User: The target is a YgiT-type zinc finger domain-containing protein from Paenibacillus: MNCVCGHVMNLLLRTVIFAKQTEIRNVPVFTCPNCSRSEVLNYVKKDLTDLIAKYGKNSTEKQSFLFQESNDLVNVLFELFSKGSKYAHIAELEKMLQERINQLLDVFLLAKTMNDVEWMEDVQKRLKLLTGFSVGAYRLNMN
The starting nanobody is: DVQLVESGGGLVQPGGSLRLSCAASESIASFKALAWYRQGPGEQRELVAVINSRGRTKYADSVKGRFTISRDNAKNMVYLLMSNLRPEDTAVYYCNRVGLSPWGQGTQVTVSS

Backbone model:
């Protein structure tokens, strides 16, 4: 993904703070190394705004949420960056995505064998998130 | 961070019984399913038993009639009652949200005469 200034933007995990007291950790954000302009990864924006809407009401206490626990793509990115992955490549991300998709397909078959429709629907939603994501379309730079 | 911590493993004679426990760091009431897996030396991890949110269970053919999975949502616990144990049941046993949570260290079960 290219910045308006012409530089390739870096994908990083950042903490988003809203309503003064609530934070969502590990949000994927494109950041320009030249002008520091930032953009949330558009593919996960809806899930982020849904969390903000659900938990963004006035709270008397500080709250912190882990985005990787609400979104399987963010979970894969979190795992990738947790390996110290300043040198992570698109090929490694694609491999990890395919592994997660294969795991969810096995889970879907298990839910089907148990005739658990609600669980099947949950897994289908998670699969659709991962299979709908195009690594090439976002031109990820993870250094 | 969601943690599932296994315990209750040990050395047992063939034909013996053992009860494995899995303590969750968060409420398990909303989990769609919980499962026990096992991994023998040099083998791939295999599903042993699964219990869904409604209490329905399914077992690997190799353990049917000998193993029972259960869950106690009030105590945040998952159990595997193993009876009539065989040397082939020797493995590290893992509790997991059906491959959707980090793997713990597991608990070693050794069945030896």
């Amino acid at each position: 993904m290219n910045c308006v200034c012409g530089h390739v933007m870096n994908l990083l995990l950042r903490t988003v703070i809203f309503a003064k007291q609530t934070e969502i950790r590990n949000v994927p954000v494109f950041t320009c190394p030249n002008c520091s302009r930032s953009e949330v990864l558009n593919y996960v924006k809806k899930d982020l705004t849904d969390l903000i809407a659900k938990y963004g009401k006035n709270s008397t206490e500080k709250q912190s949420f882990l985005f990787q626990e609400s979104n399987d793509l963010v979970n894969v990115l979190f795992e990738l960056f947790s390996k110290g992955s300043k040198y992570a490549h698109i090929a490694e991300l694609e491999k990890m995505l395919q592994e997660r998709i294969n795991q969810l397909l096995d889970v879907f078959l298990l839910a089907k064998t148990m005739n658990d429709v609600e669980w099947m629907e949950d897994v289908q939603k998670r699969l659709k998130l991962l299979t709908g994501f195009s690594v090439g379309a976002y031109r990820l730079n993870m250094n | 961070d969601v943690q599932l911590v296994e315990s209750g493993g040990g050395l047992v004679q063939p034909g013996g019984s053992l009860r494995l426990s899995c303590a969750a760091s968060e409420s398990i009431a909303s989990f769609k399913a919980l499962a026990w897996y096992r991994q023998g030396p040099g083998e791939q991890r295999e599903l042993v038993a699964v219990i869904n949110s409604r209490g329905r269970t399914k077992y690997a053919d190799s353990v049917k009639g000998r193993f029972t999975i259960s869950r106690d949502n009030a105590k945040n616990m998952v159990y595997l009652l193993m009876s009539n144990l065989r040397p082939e049941d020797t493995a590290v046993y893992y509790c997991n949200r059906v491959g959707l949570s980090p793997w713990g260290q597991g608990t070693q079960v050794t069945v030896s005469s």
How does it sit?

Advisor: All structures and binding effects here are predictions, not measurements. Numbering is sequential along each chain, without an antibody scheme.

The nanobody covers a mostly helical patch. In CDR2, V50, N52, R56 and K58 surround target M114, with hydrogen bonds from N52 to target D116 and from R56 to the M114 backbone. K32 and A33 in CDR1 and V98 in CDR3 rest against target W119. The binder's D1 makes a backbone hydrogen bond with target E69, though D1 and E26 also put negative charge near that acid.

User: What happens in the first round, with N52->Y/G99->L?

Advisor: The variant is predicted to bind much more weakly and has no reliable pose. Tyrosine may be too large to preserve N52's bond to target D116, but leucine also adds bulk in CDR3, where G99 has no stable contact. Either mutation could be responsible. The starting design remains the template, the best design so far.

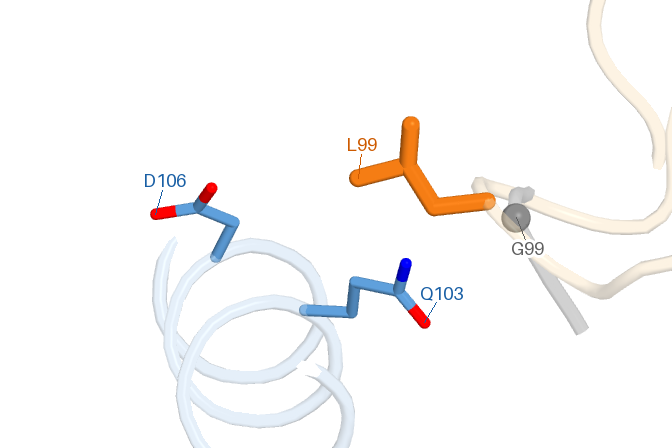
G99->L overlaid on the earlier pose near target Q103 and D106, with the old side chain gray, the new orange and target residues blue. Throughout, dashed lines are the polar contacts of just the one model drawn; some don't hold up in repeat predictions, and the text doesn't count them.

User: What about K32->P/R54->K?

Advisor: Predicted binding is about the same. The pose changes: position 32 trades target W119 and D122 for L104 and R126, while K54 in CDR2 forms a salt bridge with target E118, which arginine only grazes. Gains may offset losses, and the template stays.

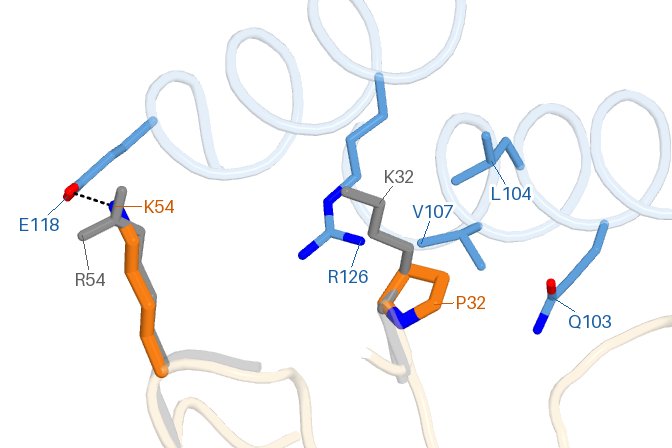
K32->P/R54->K near target L104, E118 and R126, with the old binder overlaid on the new pose.

User: And R54->K/R56->K, both in CDR2?

Advisor: The modelled interface improves, and this becomes the template. The contacts do not explain why: position 54 still brushes target E118, and K56 keeps the packing and backbone hydrogen bond at target M114. Both mutations retain positive charge in a smaller group, and neither can be credited alone.

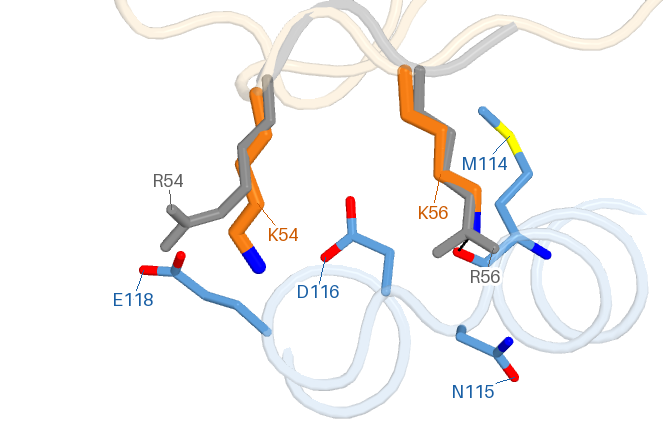
R54->K/R56->K beside target M114, N115, D116 and E118.

User: How does N52->L/S101->I fare?

Advisor: The modelled interface deteriorates sharply, leaving no dependable pose, so both mutations are dropped. Leucine is close to asparagine in size, but its side chain cannot hydrogen-bond to target D116. Isoleucine may also contribute, replacing a CDR3 serine that lightly touches target E79.

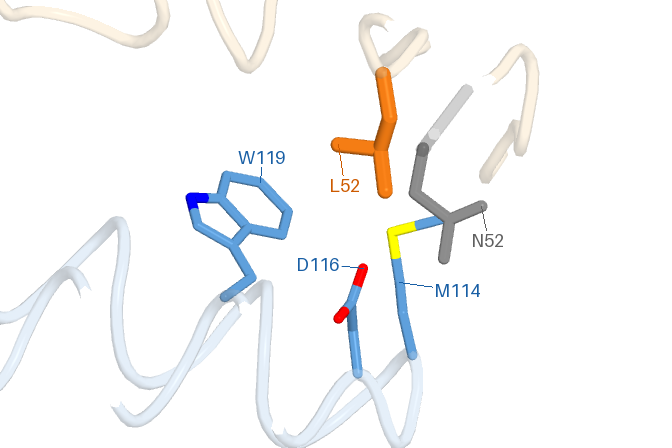
N52->L among target M114, D116 and W119.

User: And N52->L/T57->S?

Advisor: This pair is also predicted to bind far more weakly and is discarded. Its placement is uncertain. T57 in CDR2 only skims target M114, and serine is a mild substitution, so suspicion falls on the shared loss of N52's polar amide.

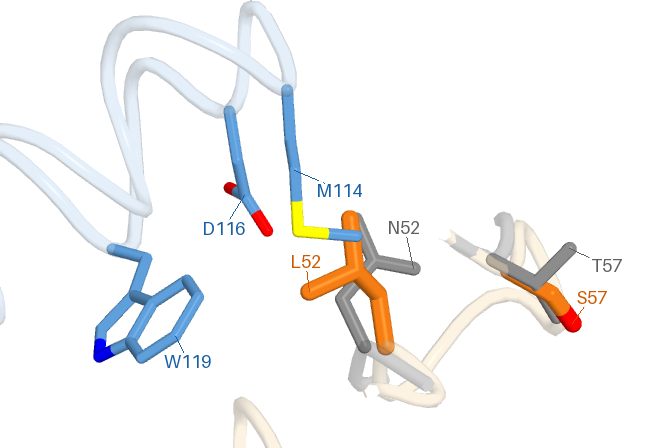
N52->L/T57->S overlaid on the earlier pose near target M114, D116 and W119.

User: What does K58->P/G99->R do?

Advisor: It is predicted to bind much more weakly, without a settled pose, and the template stands. Proline replaces a lysine lying against target M114 and may distort the backbone. Arginine adds bulk and positive charge where glycine just reaches target V107 and R126. This round cannot separate those effects.

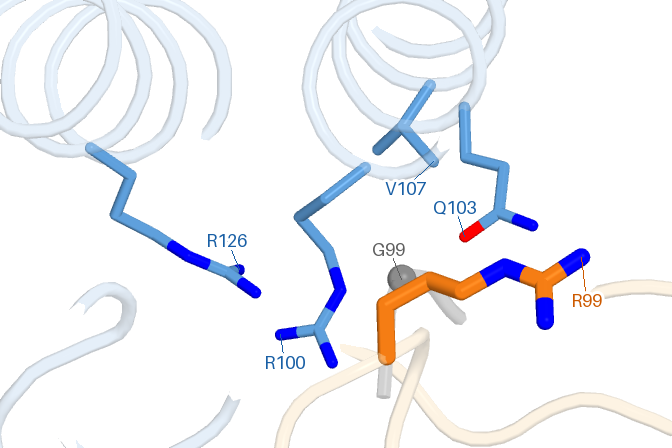
G99->R near target R100, Q103, V107 and R126.

User: What about G99->Q alone?

Advisor: The modelled interface is about as good as before, so the template keeps glycine. Glutamine lies against target Q103, while binder V50 and S101 gain packing on target W119 and E79, respectively. A larger side chain apparently fits here, but extra contacts need not strengthen predicted binding.

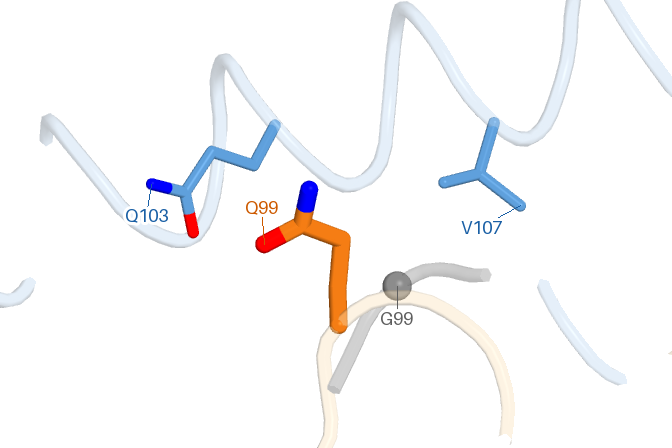
G99->Q beside target Q103 and V107.

User: And L100->Y, next along CDR3?

Advisor: The variant is predicted to bind more tightly and becomes the template. Leucine only grazes target D72 and R126, whereas tyrosine packs against R126. An aromatic ring offers a broad face to arginine's flat, positively charged group, which plausibly explains the gain.

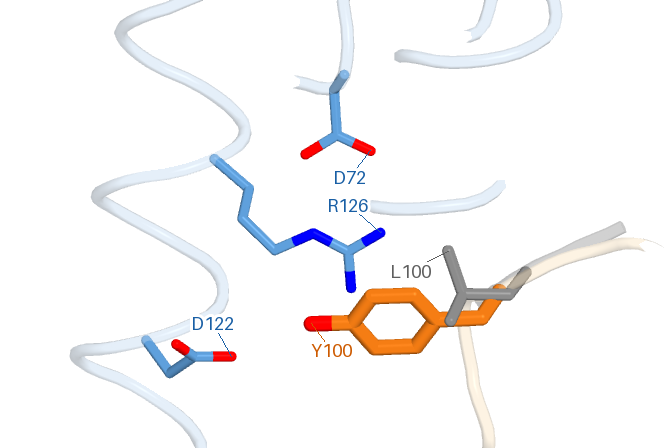
L100->Y near target D72, D122 and R126.

User: What comes of K56->S?

Advisor: Predicted binding hardly changes, and K56 stays. The short serine loses the backbone hydrogen bond and most of the packing at target M114. A new hydrogen bond from binder S101 to target E79 may compensate, or the lost contacts may matter little.

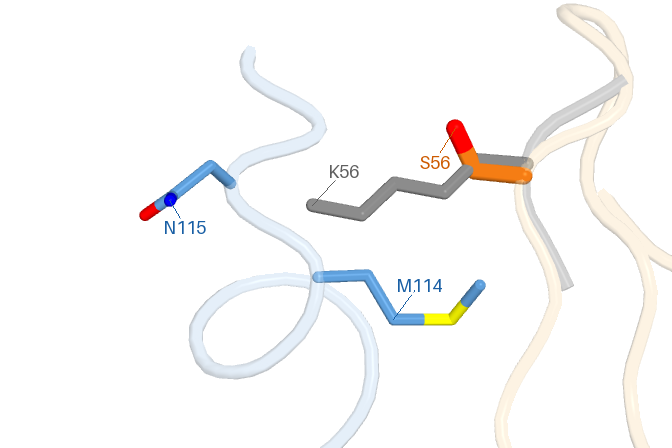
K56->S beside target M114 and N115.

User: And K32->R/K56->D?

Advisor: The modelled interface holds roughly level, and neither mutation is kept. R32 retains target W119 and D122 and also reaches E118, an acidic neighborhood that should suit its charge. D56, like serine, gives up the hydrogen bond and scarcely meets target M114.

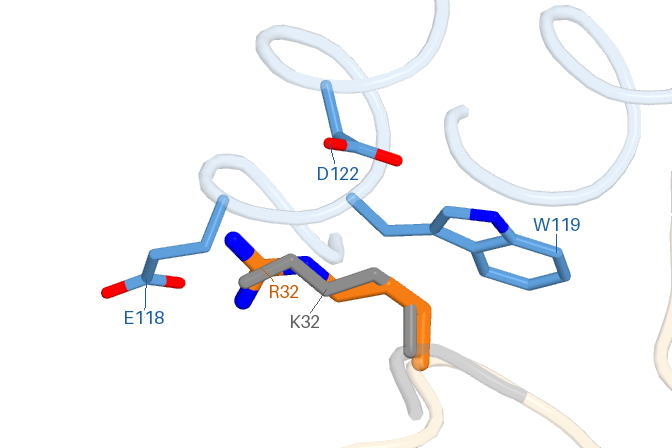
K32->R beside target E118, W119 and D122.

User: What about K56->I?

Advisor: It is predicted to bind about as tightly, leaving the template in place. Isoleucine keeps nonpolar contact with target M114 without the hydrogen bond, suggesting that this bond is dispensable.

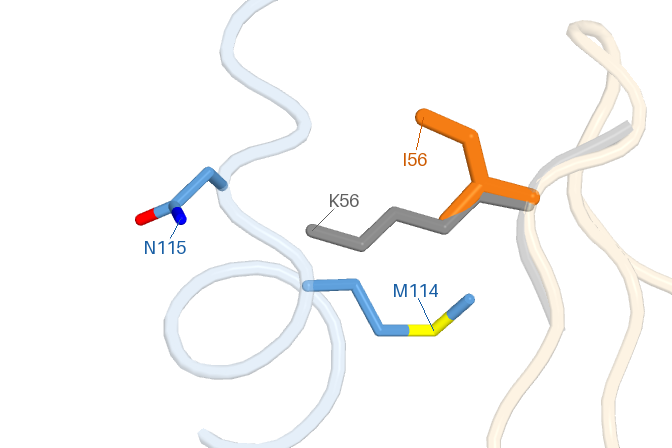
K56->I near target M114 and N115.

User: How does K58->E/Y100->M do?

Advisor: The modelled interface deteriorates, so the pair is rejected. E58 keeps target M114 but loses L110. The flexible M100 only brushes target D72, N75 and R126, giving up the ring's packing. Elsewhere, binder D1 meets target L66 and binder V2 gains a backbone hydrogen bond with target E69, but binder E26 approaches that same acid. Either mutation could cause the decline.

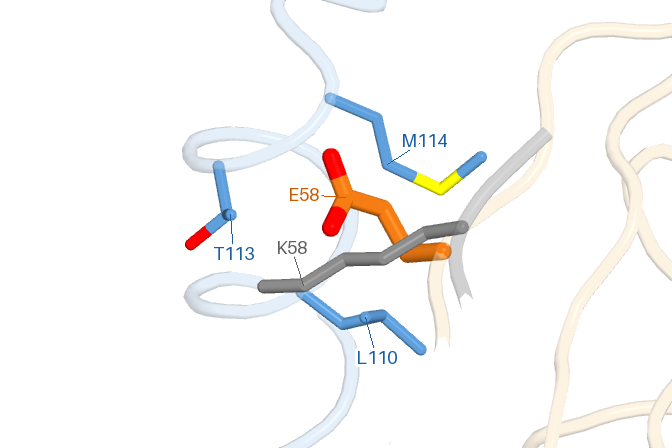
K58->E near target L110, T113 and M114.

User: And K58->E by itself?

Advisor: Predicted binding is essentially unchanged, and the template stays. E58 again loses target L110 and keeps M114. That points to Y100->M, alone or in combination, as the likely cost in the previous round.

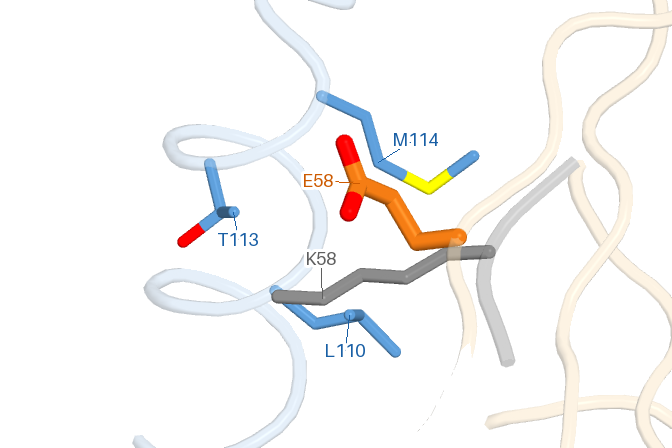
K58->E beside target L110, T113 and M114.

User: What happens with N52->Q/Y100->E?

Advisor: The variant is predicted to bind far more weakly, cannot be placed reliably, and is set aside. Glutamine keeps the amide, but its extra length may spoil the bond to target D116. Glutamate could attract target R126, yet removes the ring resting there. Their separate costs are unknown.

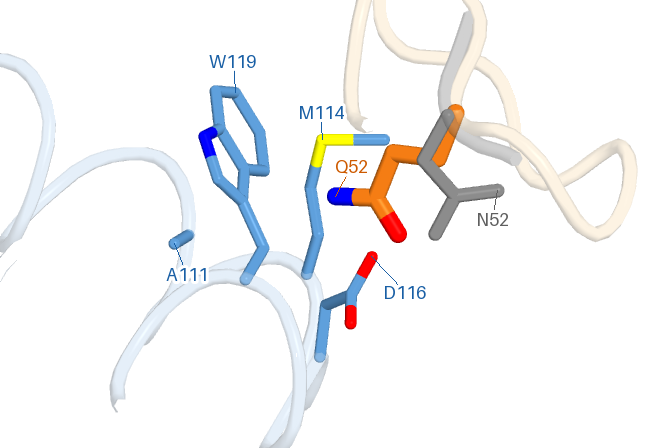
N52->Q overlaid on the earlier pose near target A111, M114, D116 and W119.

User: And G55->R/K58->L in CDR2?

Advisor: The modelled interface is comparable, so neither is carried forward. Position 55 has no lasting target contact with either residue. L58 exchanges target L110 for T113 while keeping M114, suggesting that this position needs no positive charge.

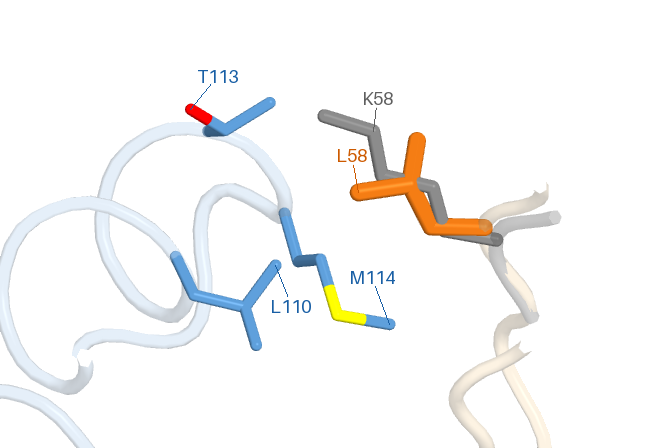
K58->L beside target L110, T113 and M114.

User: What about K56->N?

Advisor: Binding is predicted to be much the same, and the template is retained. Asparagine loses the hydrogen bond and only skims target M114, consistent with the tolerance already seen here.

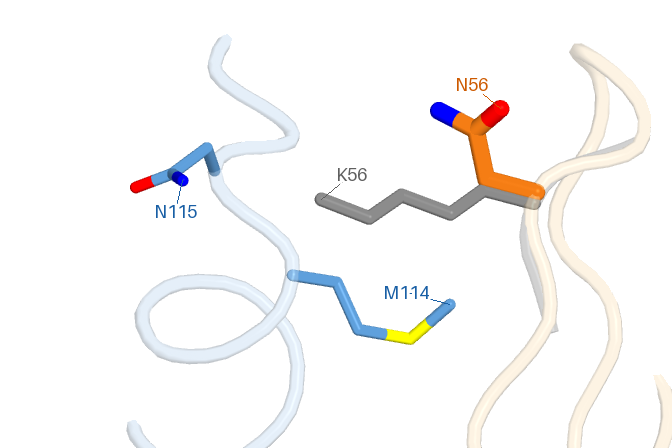
K56->N near target M114 and N115.

User: Which design is best overall?

Advisor: It carries R54->K/R56->K/L100->Y: DVQLVESGGGLVQPGGSLRLSCAASESIASFKALAWYRQGPGEQRELVAVINSKGKTKYADSVKGRFTISRDNAKNMVYLLMSNLRPEDTAVYYCNRVGYSPWGQGTQVTVSS
It is predicted to bind much more tightly than the start, with moderate confidence in the modelled interface.

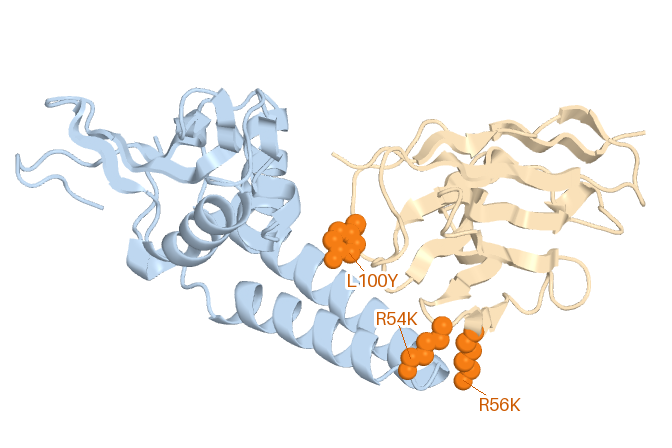
The final complex, with the target pale blue, the binder pale orange and the side chains from R54->K/R56->K/L100->Y as orange spheres.

User: What does this target want from a binder?

Advisor: The predictions favor nonpolar cover for target V107, L110, M114 and W119, supplied by binder A33, L47, V50 and V98, although no round varies these. Around that core, they favor asparagine at 52 to hydrogen-bond with target D116, and tyrosine at 100 against target R126, which also bonds to the binder's G99 backbone.

Lysines at 54 and 56 help as a pair, for unclear reasons. Position 56 nevertheless accepts polar, acidic and nonpolar residues, and 58 accepts glutamate or leucine, both still touching target M114.

The predictions argue against replacing N52, removing the Y100 ring, or combining proline at 58 with arginine at 99. These warnings all rest on paired mutations, with the most consistent evidence at N52.